The target was a bacterial dinitrogenase iron-molybdenum cofactor biosynthesis protein.

Target sequence: MNIAICTTGESLDSNLDERFGRCENFLIYNSETEKFTVVKNRAKDEASGAGRNAVKQLSENGVDLVLAPHIGPKGLTALEAMEIEAYDFGDSKSVEDAINNFKAGILEKVTNRKGGLRKV

Starting minibinder: SIEEEIEELKKDLYRRARLEIFDVFSDYGVDLEIMRIVAKMISDFRKGKAESLKDLLRKIRKFLKKEGVPNAEEVFLKTKRVLEDYVKEKRRLQ

The predicted pose of the binder on its target:
């Protein structure tokens, strides 16, 4: 399983990034091999559509789920369309801490709570 | 094992098909919620909840037209091609 983590750095002890669509990097951790790669987030500098384009990048990298902060409605819709699950990393202190908290089952799954509220 | 490798190839085929369809909808400026609903139809088909590829394609075409998607026929035909290729390639792995 490939798990992406929103981070400001390039290692397991790096800080988490409090942005999803505009985070600096995605650290992509493989839960079976316990190895990882780091992908620069190309969407972080886009004027619009950063969440959608971040999700495209996650899909291109074979990501199954993401550990992230708050995700806007369009980002959540794109994640749902691409079948990528999202979990809130909450009070986790680092990338590795977030991974460990996810494995312990204590992170909350993120969903569109208002399902039909997208356009007015 | 061989079974595990085949299953990974099937997952990769499906992921690439989803990504291609995402790109088709994005290129035509189709709303994300419409894209999500179509993705759900495709997911249900993959899980055996839809009857056939023909039935899935009919549902997609009708839905895009009902929602007034600009260039709905072009979006549909490109989506149809991706799904036909996906089903064909998946069959080769079995």
């Amino acid at each position: 399983m490939n798990i992406a983590i929103c981070t400001t750095g390039e290692s397991l002890d790096s800080n988490l990034d409090e942005r999803f669509g505009r985070c600096e990097n995605f650290l992509i951790y493989n839960s079976e091999t316990e190895k990882f790669t780091v992908v620069k987030n190309r969407a972080k500098d886009e004027a619009s559509g950063a969440g959608r384009n971040a999700v495209k990048q996650l899909s291109e990298n074979g990501v199954d789920l993401v550990l992230a902060p708050h995700i806007g409605p369009k980002g959540l819709t794109a994640l749902e369309a691409m079948e990528i699950e999202a979990y809130d990393f909450g009070d986790s202190k680092s990338v590795e801490d977030a991974i460990n908290n996810f494995k312990a089952g204590i992170l909350e799954k993120v969903t569109n709570r208002k399902g039909g509220l997208r356009k007015v | 094992s061989i079974e595990e490798e085949i299953e990974e190839l099937k997952k990769d085929l499906y992921r690439r098909a989803r990504l291609e369809i995402f790109d088709v909808f994005s290129d035509y400026g189709v709303d994300l919620e419409i894209m999500r609903i179509v993705a759900k139809m495709i997911s249900d088909f993959r899980k055996g909840k839809a009857e056939s590829l023909k039935d899935l394609l009919r549902k997609i075409r009708k839905f895009l037209k009902k929602e007034g998607v600009p260039n709905a026929e072009e979006v549909f035909l490109k989506t149809k091609r991706v799904l036909e290729d996906y089903v064909k390639e998946k069959r080769r792995l079995q």

Nothing here was tested at the bench: the structures and every change in binding came from computation.

The first variant made three swaps in the binder: Arg15Lys, Leu32Gly and Glu33Ser. Arg15, on helix 1, had hydrogen-bonded to the backbone of target Ser59 and rested against Gly62. On helix 2, Leu32 had leaned on the target's Arg52 and Lys74, while Glu33 only grazed Thr77. Computed binding went down sharply against the starting design, our initial reference. No reliable complex emerged. Glycine removes a packing side chain and tends to loosen helices, so it was a plausible cause, though not an isolated one.

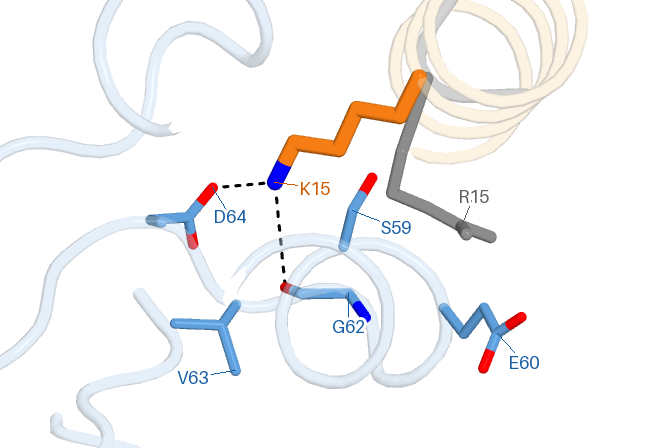
Arg15Lys near target Ser59, Gly62 and Asp64, with the old side chain gray, the new one orange and target residues blue. Only one of the repeated predictions is pictured each time, with dashes for its possible hydrogen bonds; the text follows the consensus of the predictions, so the two can differ.

Next came Val30Thr, Glu33Thr and Ala39Trp. The binder's Val30, in a loop, had brushed target Arg52, and Glu33 had brushed Thr77. Ala39, on helix 2, had sat against target Ala81. The predicted effect was strongly negative, and the model could not place the binder with confidence. A broad, rigid tryptophan may have been hard to fit where two alanines had met, and threonine is a poorer helix former than glutamate.

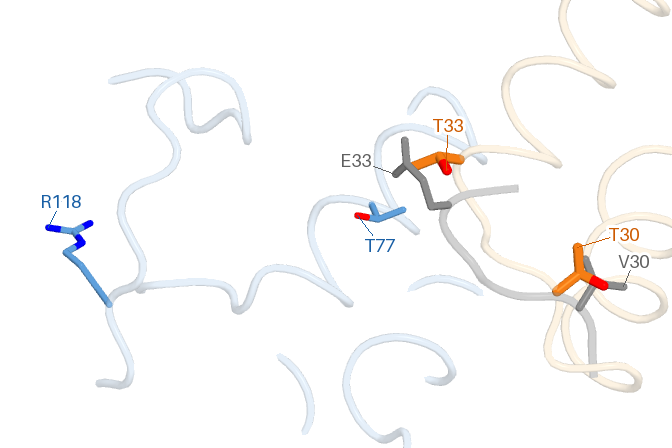
Glu33Thr and Val30Thr, with target Thr77 and Arg118.

Glu7Arg and Leu32Ile followed. Binder Glu7, early in helix 1, had no lasting contact with the target, whereas Leu32 had lain against target Arg52 and Lys74. Computed binding stayed about level, and the reference was retained. Arg7 remained out of contact, while Ile32 kept leucine's partners and also reached Thr77 and Ala78. This pocket apparently accepted another aliphatic side chain of the same size, although the added contacts brought no evident gain.

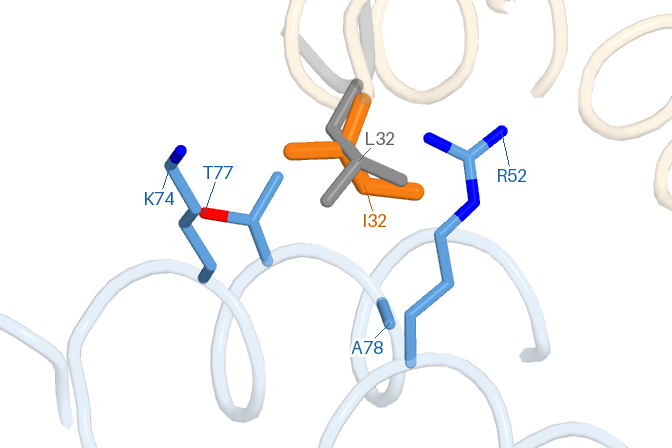
Leu32Ile among target Arg52, Lys74, Thr77 and Ala78.

Then Arg15Ile was paired with Glu33Gln, replacing the arginine that met target Ser59 and Gly62 and the glutamate at the edge of Thr77. This variant was expected to be a much weaker binder. It docked differently, with Ile15 against target Lys56 and Met82 and Gln33 making no steady contact. Isoleucine cannot donate a side-chain hydrogen bond to a backbone carbonyl, and losing that tether may have helped the binder move.

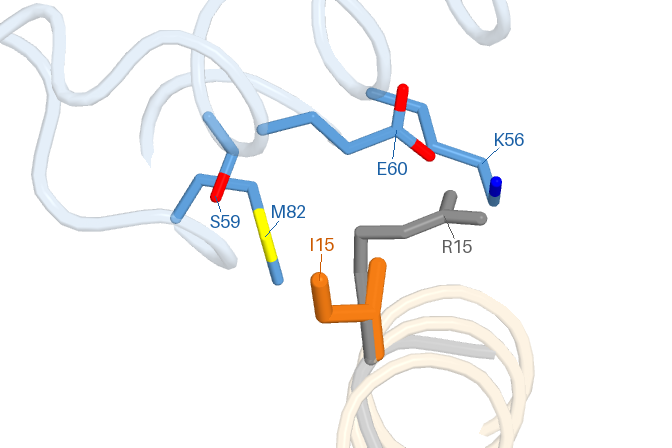
Arg15Ile near target Lys56, Ser59, Glu60 and Met82, with the old binder laid onto the new pose.

Another variant combined Arg18Gln and Ala39Ser. Binder Arg18, on helix 1, had packed against target Met82 and Glu83, hydrogen-bonding to the backbone of the former and forming a salt bridge with the latter. Ala39 had touched target Ala81. Computed binding went up, and this became the reference, carrying both swaps forward.

Gln18 still lay against Met82 and hydrogen-bonded to Glu83, and Ser39 stayed on Ala81. Elsewhere, binder Lys11 gained a salt bridge to target Asp64, while Arg15 lost its bond to the Ser59 backbone. A neutral hydrogen-bond donor evidently could serve at position 18, but neither swap could be credited alone.

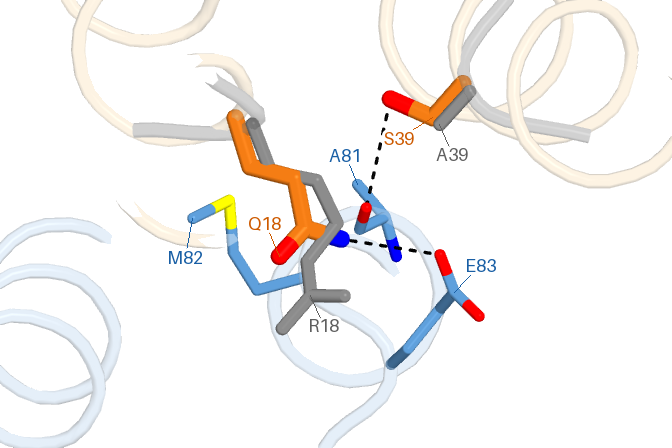
Arg18Gln and Ala39Ser beside target Ala81, Met82 and Glu83.

Arg15Trp and Leu19Phe put aromatic rings on successive turns of the binder's helix 1. In the new reference, Arg15 touched target Gly62 and formed a salt bridge with Asp64, and Leu19 nestled against Ser59, Glu60 and Met82. The predicted effect was heavily negative. With no dependable pose to inspect, one could only infer that the rings crowded this patch or that the lost charge pairing mattered.

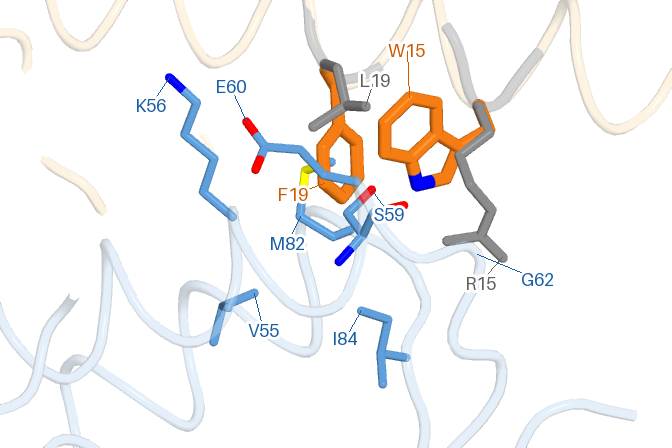
Leu19Phe and Arg15Trp, laid onto the earlier design's pose, near target Lys56, Ser59, Glu60, Gly62 and Met82.

The next swaps were Leu19Lys, Phe22Met and Ser39Arg. Binder Leu19 and Phe22, both on helix 1, had shared target Met82, with Phe22 also lying against Arg52 and Lys56. Ser39 had faced target Ala81. Down went computed binding, by a wide margin, and again no convincing complex formed. The likely trouble was placing charges against nonpolar methionine and alanine while giving up the aromatic ring.

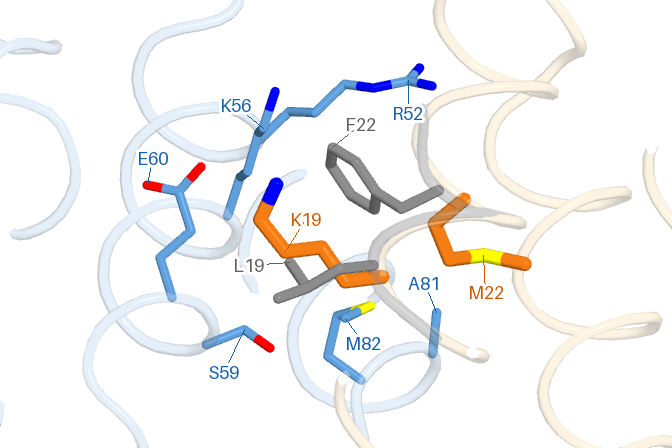
Leu19Lys and Phe22Met, laid onto the earlier design's pose, near target Arg52, Lys56, Glu60 and Met82.

Ile2Arg and Lys54Glu changed the start of the binder's helix 1 and a site on helix 3, neither in steady contact with the target. The predicted effect was essentially neutral, so the reference stood. The new side chains made no lasting contacts either, which probably explained why even a charge reversal mattered so little.

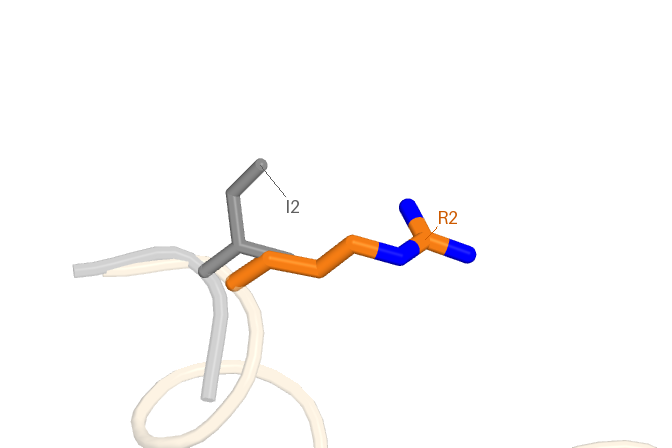
Ile2Arg, with no target residue close enough to be drawn.

Then came Gln18Glu, Met35Leu and Ser43Thr. Binder Gln18 had touched target Met82 and hydrogen-bonded to Glu83. On helix 2, Ser43 had also bonded to Glu83, and Met35 had skimmed Arg52 and Ala81. A far weaker binder was expected from this combination.

Glu18 brought a negative charge close to Glu83, and binder Tyr14 stopped packing against that residue. Thr43 kept its hydrogen bond, Leu35 settled on Ala81, and binder Arg46 gained a salt bridge to Glu83. Repulsion seemed the likeliest cause, since both arginine and glutamine had been accommodated at position 18.

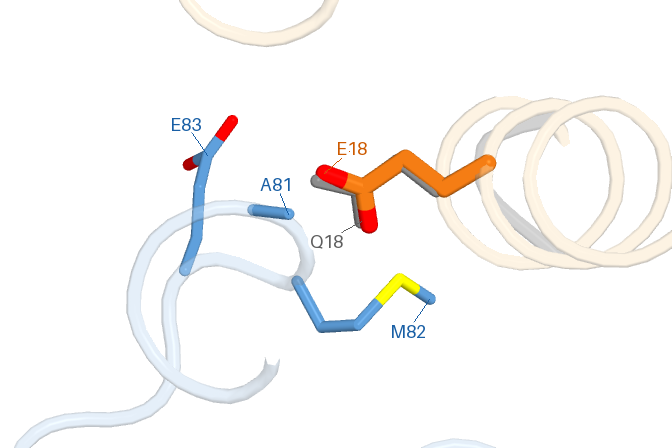
Gln18Glu next to target Ala81, Met82 and Glu83.

Phe22Pro, Ser26Tyr and Met35Trp were tried together. Binder Phe22 had spanned target Arg52, Lys56 and Met82. Ser26, a turn further along helix 1, had hydrogen-bonded to Arg52, and Met35 had made only glancing contacts. Computed binding fell steeply.

The binder took a different pose. Pro22 met target Thr77, Tyr26 bonded to Thr77 and the backbone of Pro73, and Trp35 lay across Thr77, Glu80 and Ala81. Proline lacks the backbone hydrogen that a helix needs, so it may have distorted helix 1 as well as emptying phenylalanine's site.

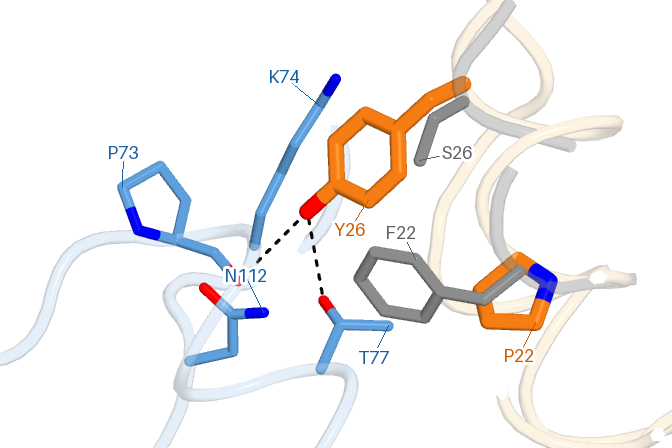
Ser26Tyr and Phe22Pro near target Pro73, Lys74 and Thr77, with the old binder laid onto the new pose.

Phe22Met returned, now with Glu33Arg, replacing the binder's ring on target Arg52, Lys56 and Met82 and its glutamate bordering Thr77. The predicted effect was negative, and large. Met22 held only Met82, and Arg33 still scarcely reached Thr77. Binder Leu19 picked up Lys56, but Leu32 lost a contact it had with Ala78 in the reference. A flexible methionine probably could not cover the long target side chains as a flat ring did, although the charge reversal may also have contributed.

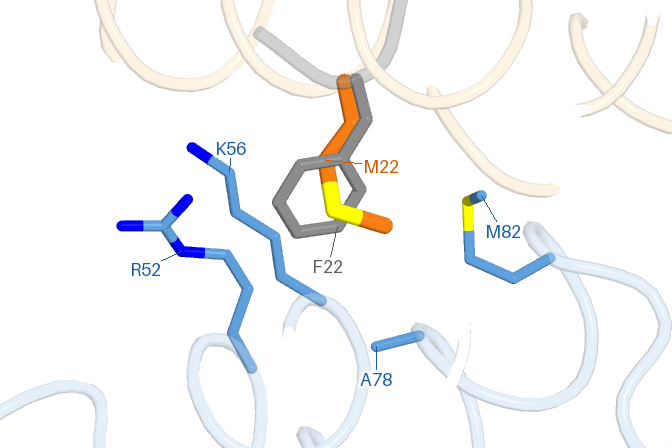
Phe22Met with target Arg52, Lys56, Ala78 and Met82.

Tyr14Lys, Asp23Met and Arg36Phe altered three polar contacts. On the binder's helix 1, Tyr14 had packed against and hydrogen-bonded to target Glu83, and Asp23 had formed a salt bridge with Lys56. On helix 2, Arg36 had lain against Thr77 and paired with Glu80. This variant was expected to be a weaker binder than the reference.

Lys14 formed a salt bridge with Glu83, Met23 touched Lys56, and Phe36 spread over Thr77, Glu80, Ala81 and Arg113. Binder Glu33 gained bonds to Thr77 and Arg113, but Leu19 came away from Ser59 and Met82, and Ser26 released Arg52. The new contacts apparently did not repay the lost charge pairs and central packing.

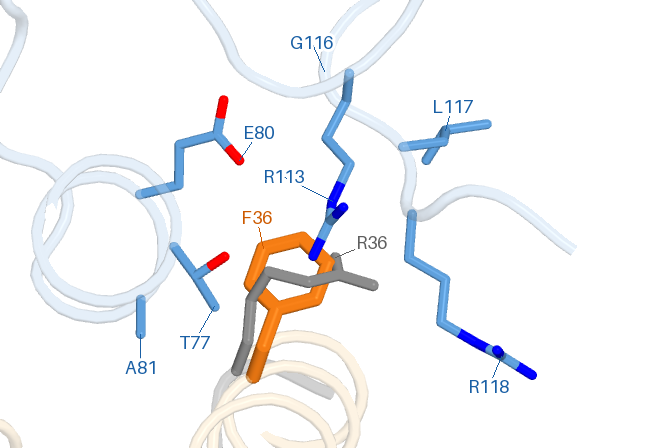
Arg36Phe near target Thr77, Glu80, Ala81 and Arg113.

The following variant carried Arg15Lys, Leu19His and Ser43Asn. Binder Arg15 had engaged target Gly62 and Asp64, Leu19 had covered Ser59, Glu60 and Met82, and Ser43 had bonded to Glu83. Computed binding dropped a long way.

Lys15 preserved the salt bridge and Asn43 the hydrogen bond, but His19 touched only Glu60. Binder Gln18 also lost Met82, and Asp23 came near the like-charged Glu60. Since the polar links survived, poorer nonpolar cover of Met82 was a reasonable suspect.

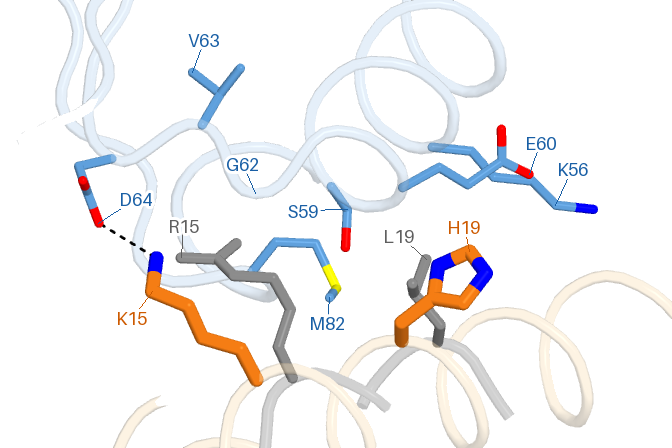
Leu19His and Arg15Lys near target Ser59, Glu60, Gly62, Asp64 and Met82.

Next were Ala17Met, Ser26Gln and Ser39Met. Binder Ala17, on helix 1, had no regular partner on the target, Ser26 had hydrogen-bonded to Arg52, and Ser39 had rested on Ala81. The predicted effect was positive, and all three swaps passed into a new reference.

Gln26 lay along Arg52 and reached Asn53 with a hydrogen bond. Met39 stayed on Ala81, which binder Arg36 now touched too, while Met17 remained out of contact. Glutamine's reach and methionine's pliable, nonpolar chain may have suited these sites, and both favor helices more than serine does. Their separate contributions remained unknown.

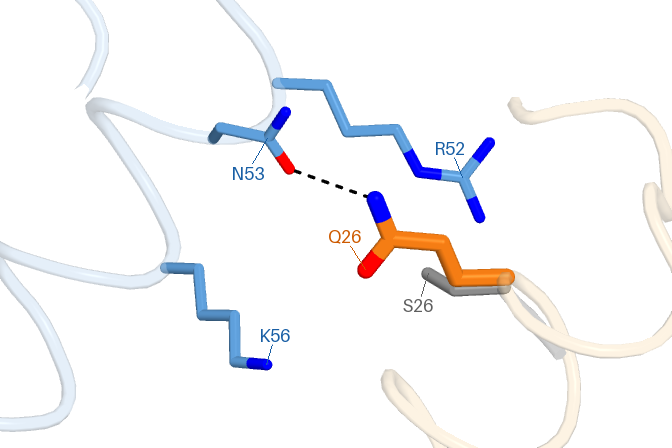
Ser26Gln beside target Arg52, Asn53 and Lys56.

Phe22Tyr and Arg36Phe came next. Binder Phe22 still sat on target Arg52, Lys56 and Met82. Arg36 packed against Thr77, Glu80 and Ala81, close to the like-charged Arg113. The result was expected to be a considerably weaker binder.

The pose shifted. Tyr22 hydrogen-bonded to Asn53 and kept Lys56 but left Met82, while Phe36 moved onto Arg52, Ala78 and Met82. Binder Leu19 lost Met82, and Gln18 lost its bond to Glu83. The added hydroxyl's need for a partner, or the new ring's preference for nonpolar surface, may have drawn the helices out of register.

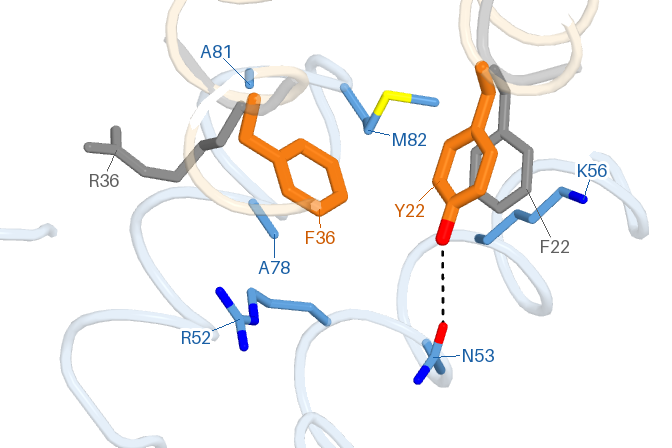
Arg36Phe and Phe22Tyr near target Arg52, Asn53, Lys56, Ala78 and Met82, with the old binder laid onto the new pose.

Tyr14Phe, Leu32Phe and Glu33Ser were also combined. In the reference, binder Tyr14 bonded to and packed against target Glu83, Leu32 fitted among Arg52, Lys74, Thr77 and Ala78, and Glu33 formed a salt bridge with Arg113. Computed binding went far down.

Without the hydroxyl, Phe14 hardly met Glu83. Phe32 retained only Arg52 and Ala78, Ser33 lost the salt bridge, and binder Gln26 slipped off Arg52. Each swap gave something up, so the loss was probably shared.

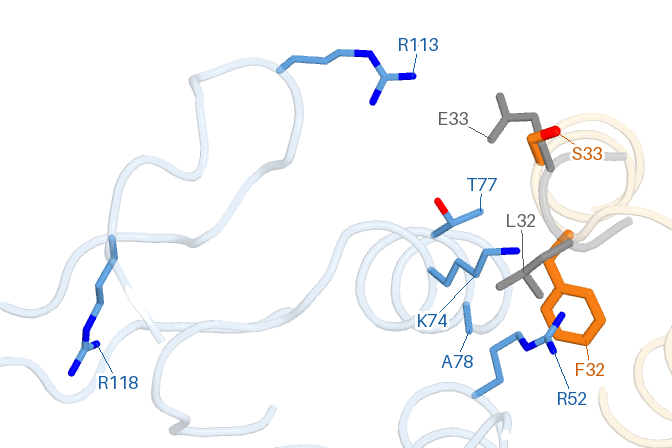
Leu32Phe and Glu33Ser with target Arg52, Lys74, Thr77, Ala78 and Arg113.

The best design overall was therefore the reference carrying Ala17Met, Arg18Gln, Ser26Gln and Ala39Met, the last by way of serine. It was expected to be a much stronger binder than the start, and its interface was modelled with confidence.

Final sequence: SIEEEIEELKKDLYRRMQLEIFDVFQDYGVDLEIMRIVMKMISDFRKGKAESLKDLLRKIRKFLKKEGVPNAEEVFLKTKRVLEDYVKEKRRLQ

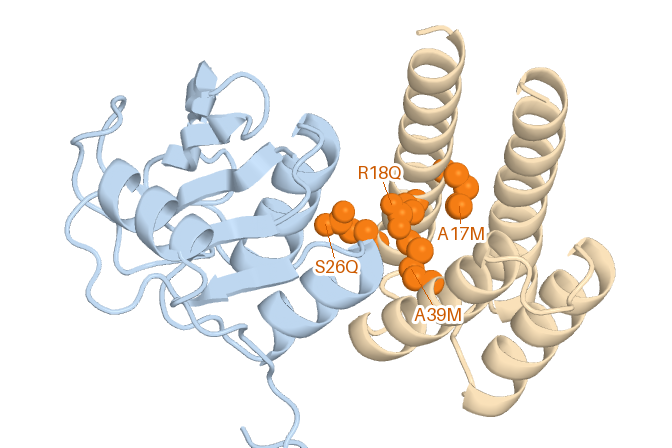
The whole final complex, with the target pale blue, the binder pale orange and side chains that differ from the start as orange spheres.

So what did this target want? The predictions favored a nonpolar center, with binder Leu19 and Phe22 covering target Met82, and leucine or isoleucine at position 32 between Arg52, Lys74, Thr77 and Ala78. Opposite Ala81, position 39 accommodated alanine, serine or methionine.

Around that center, they favored matched polar partners. Binder Tyr14, Gln18 and Ser43 offered hydrogen bonds to target Glu83, and Gln26 reached Asn53. Binder Lys11 and Arg15 paired with target Asp64, Asp23 with Lys56, and Glu33 with Arg113, while Arg36 lay beside Glu80.

The predictions argued against an acid at position 18, glycine or phenylalanine at 32, phenylalanine at 36, and tryptophan or arginine at 39. Every variant that replaced Tyr14, Arg15, Leu19, Phe22 or Glu33 also lost computed binding. Because swaps always came in groups, these were patterns across variants, and no single residue's effect was established.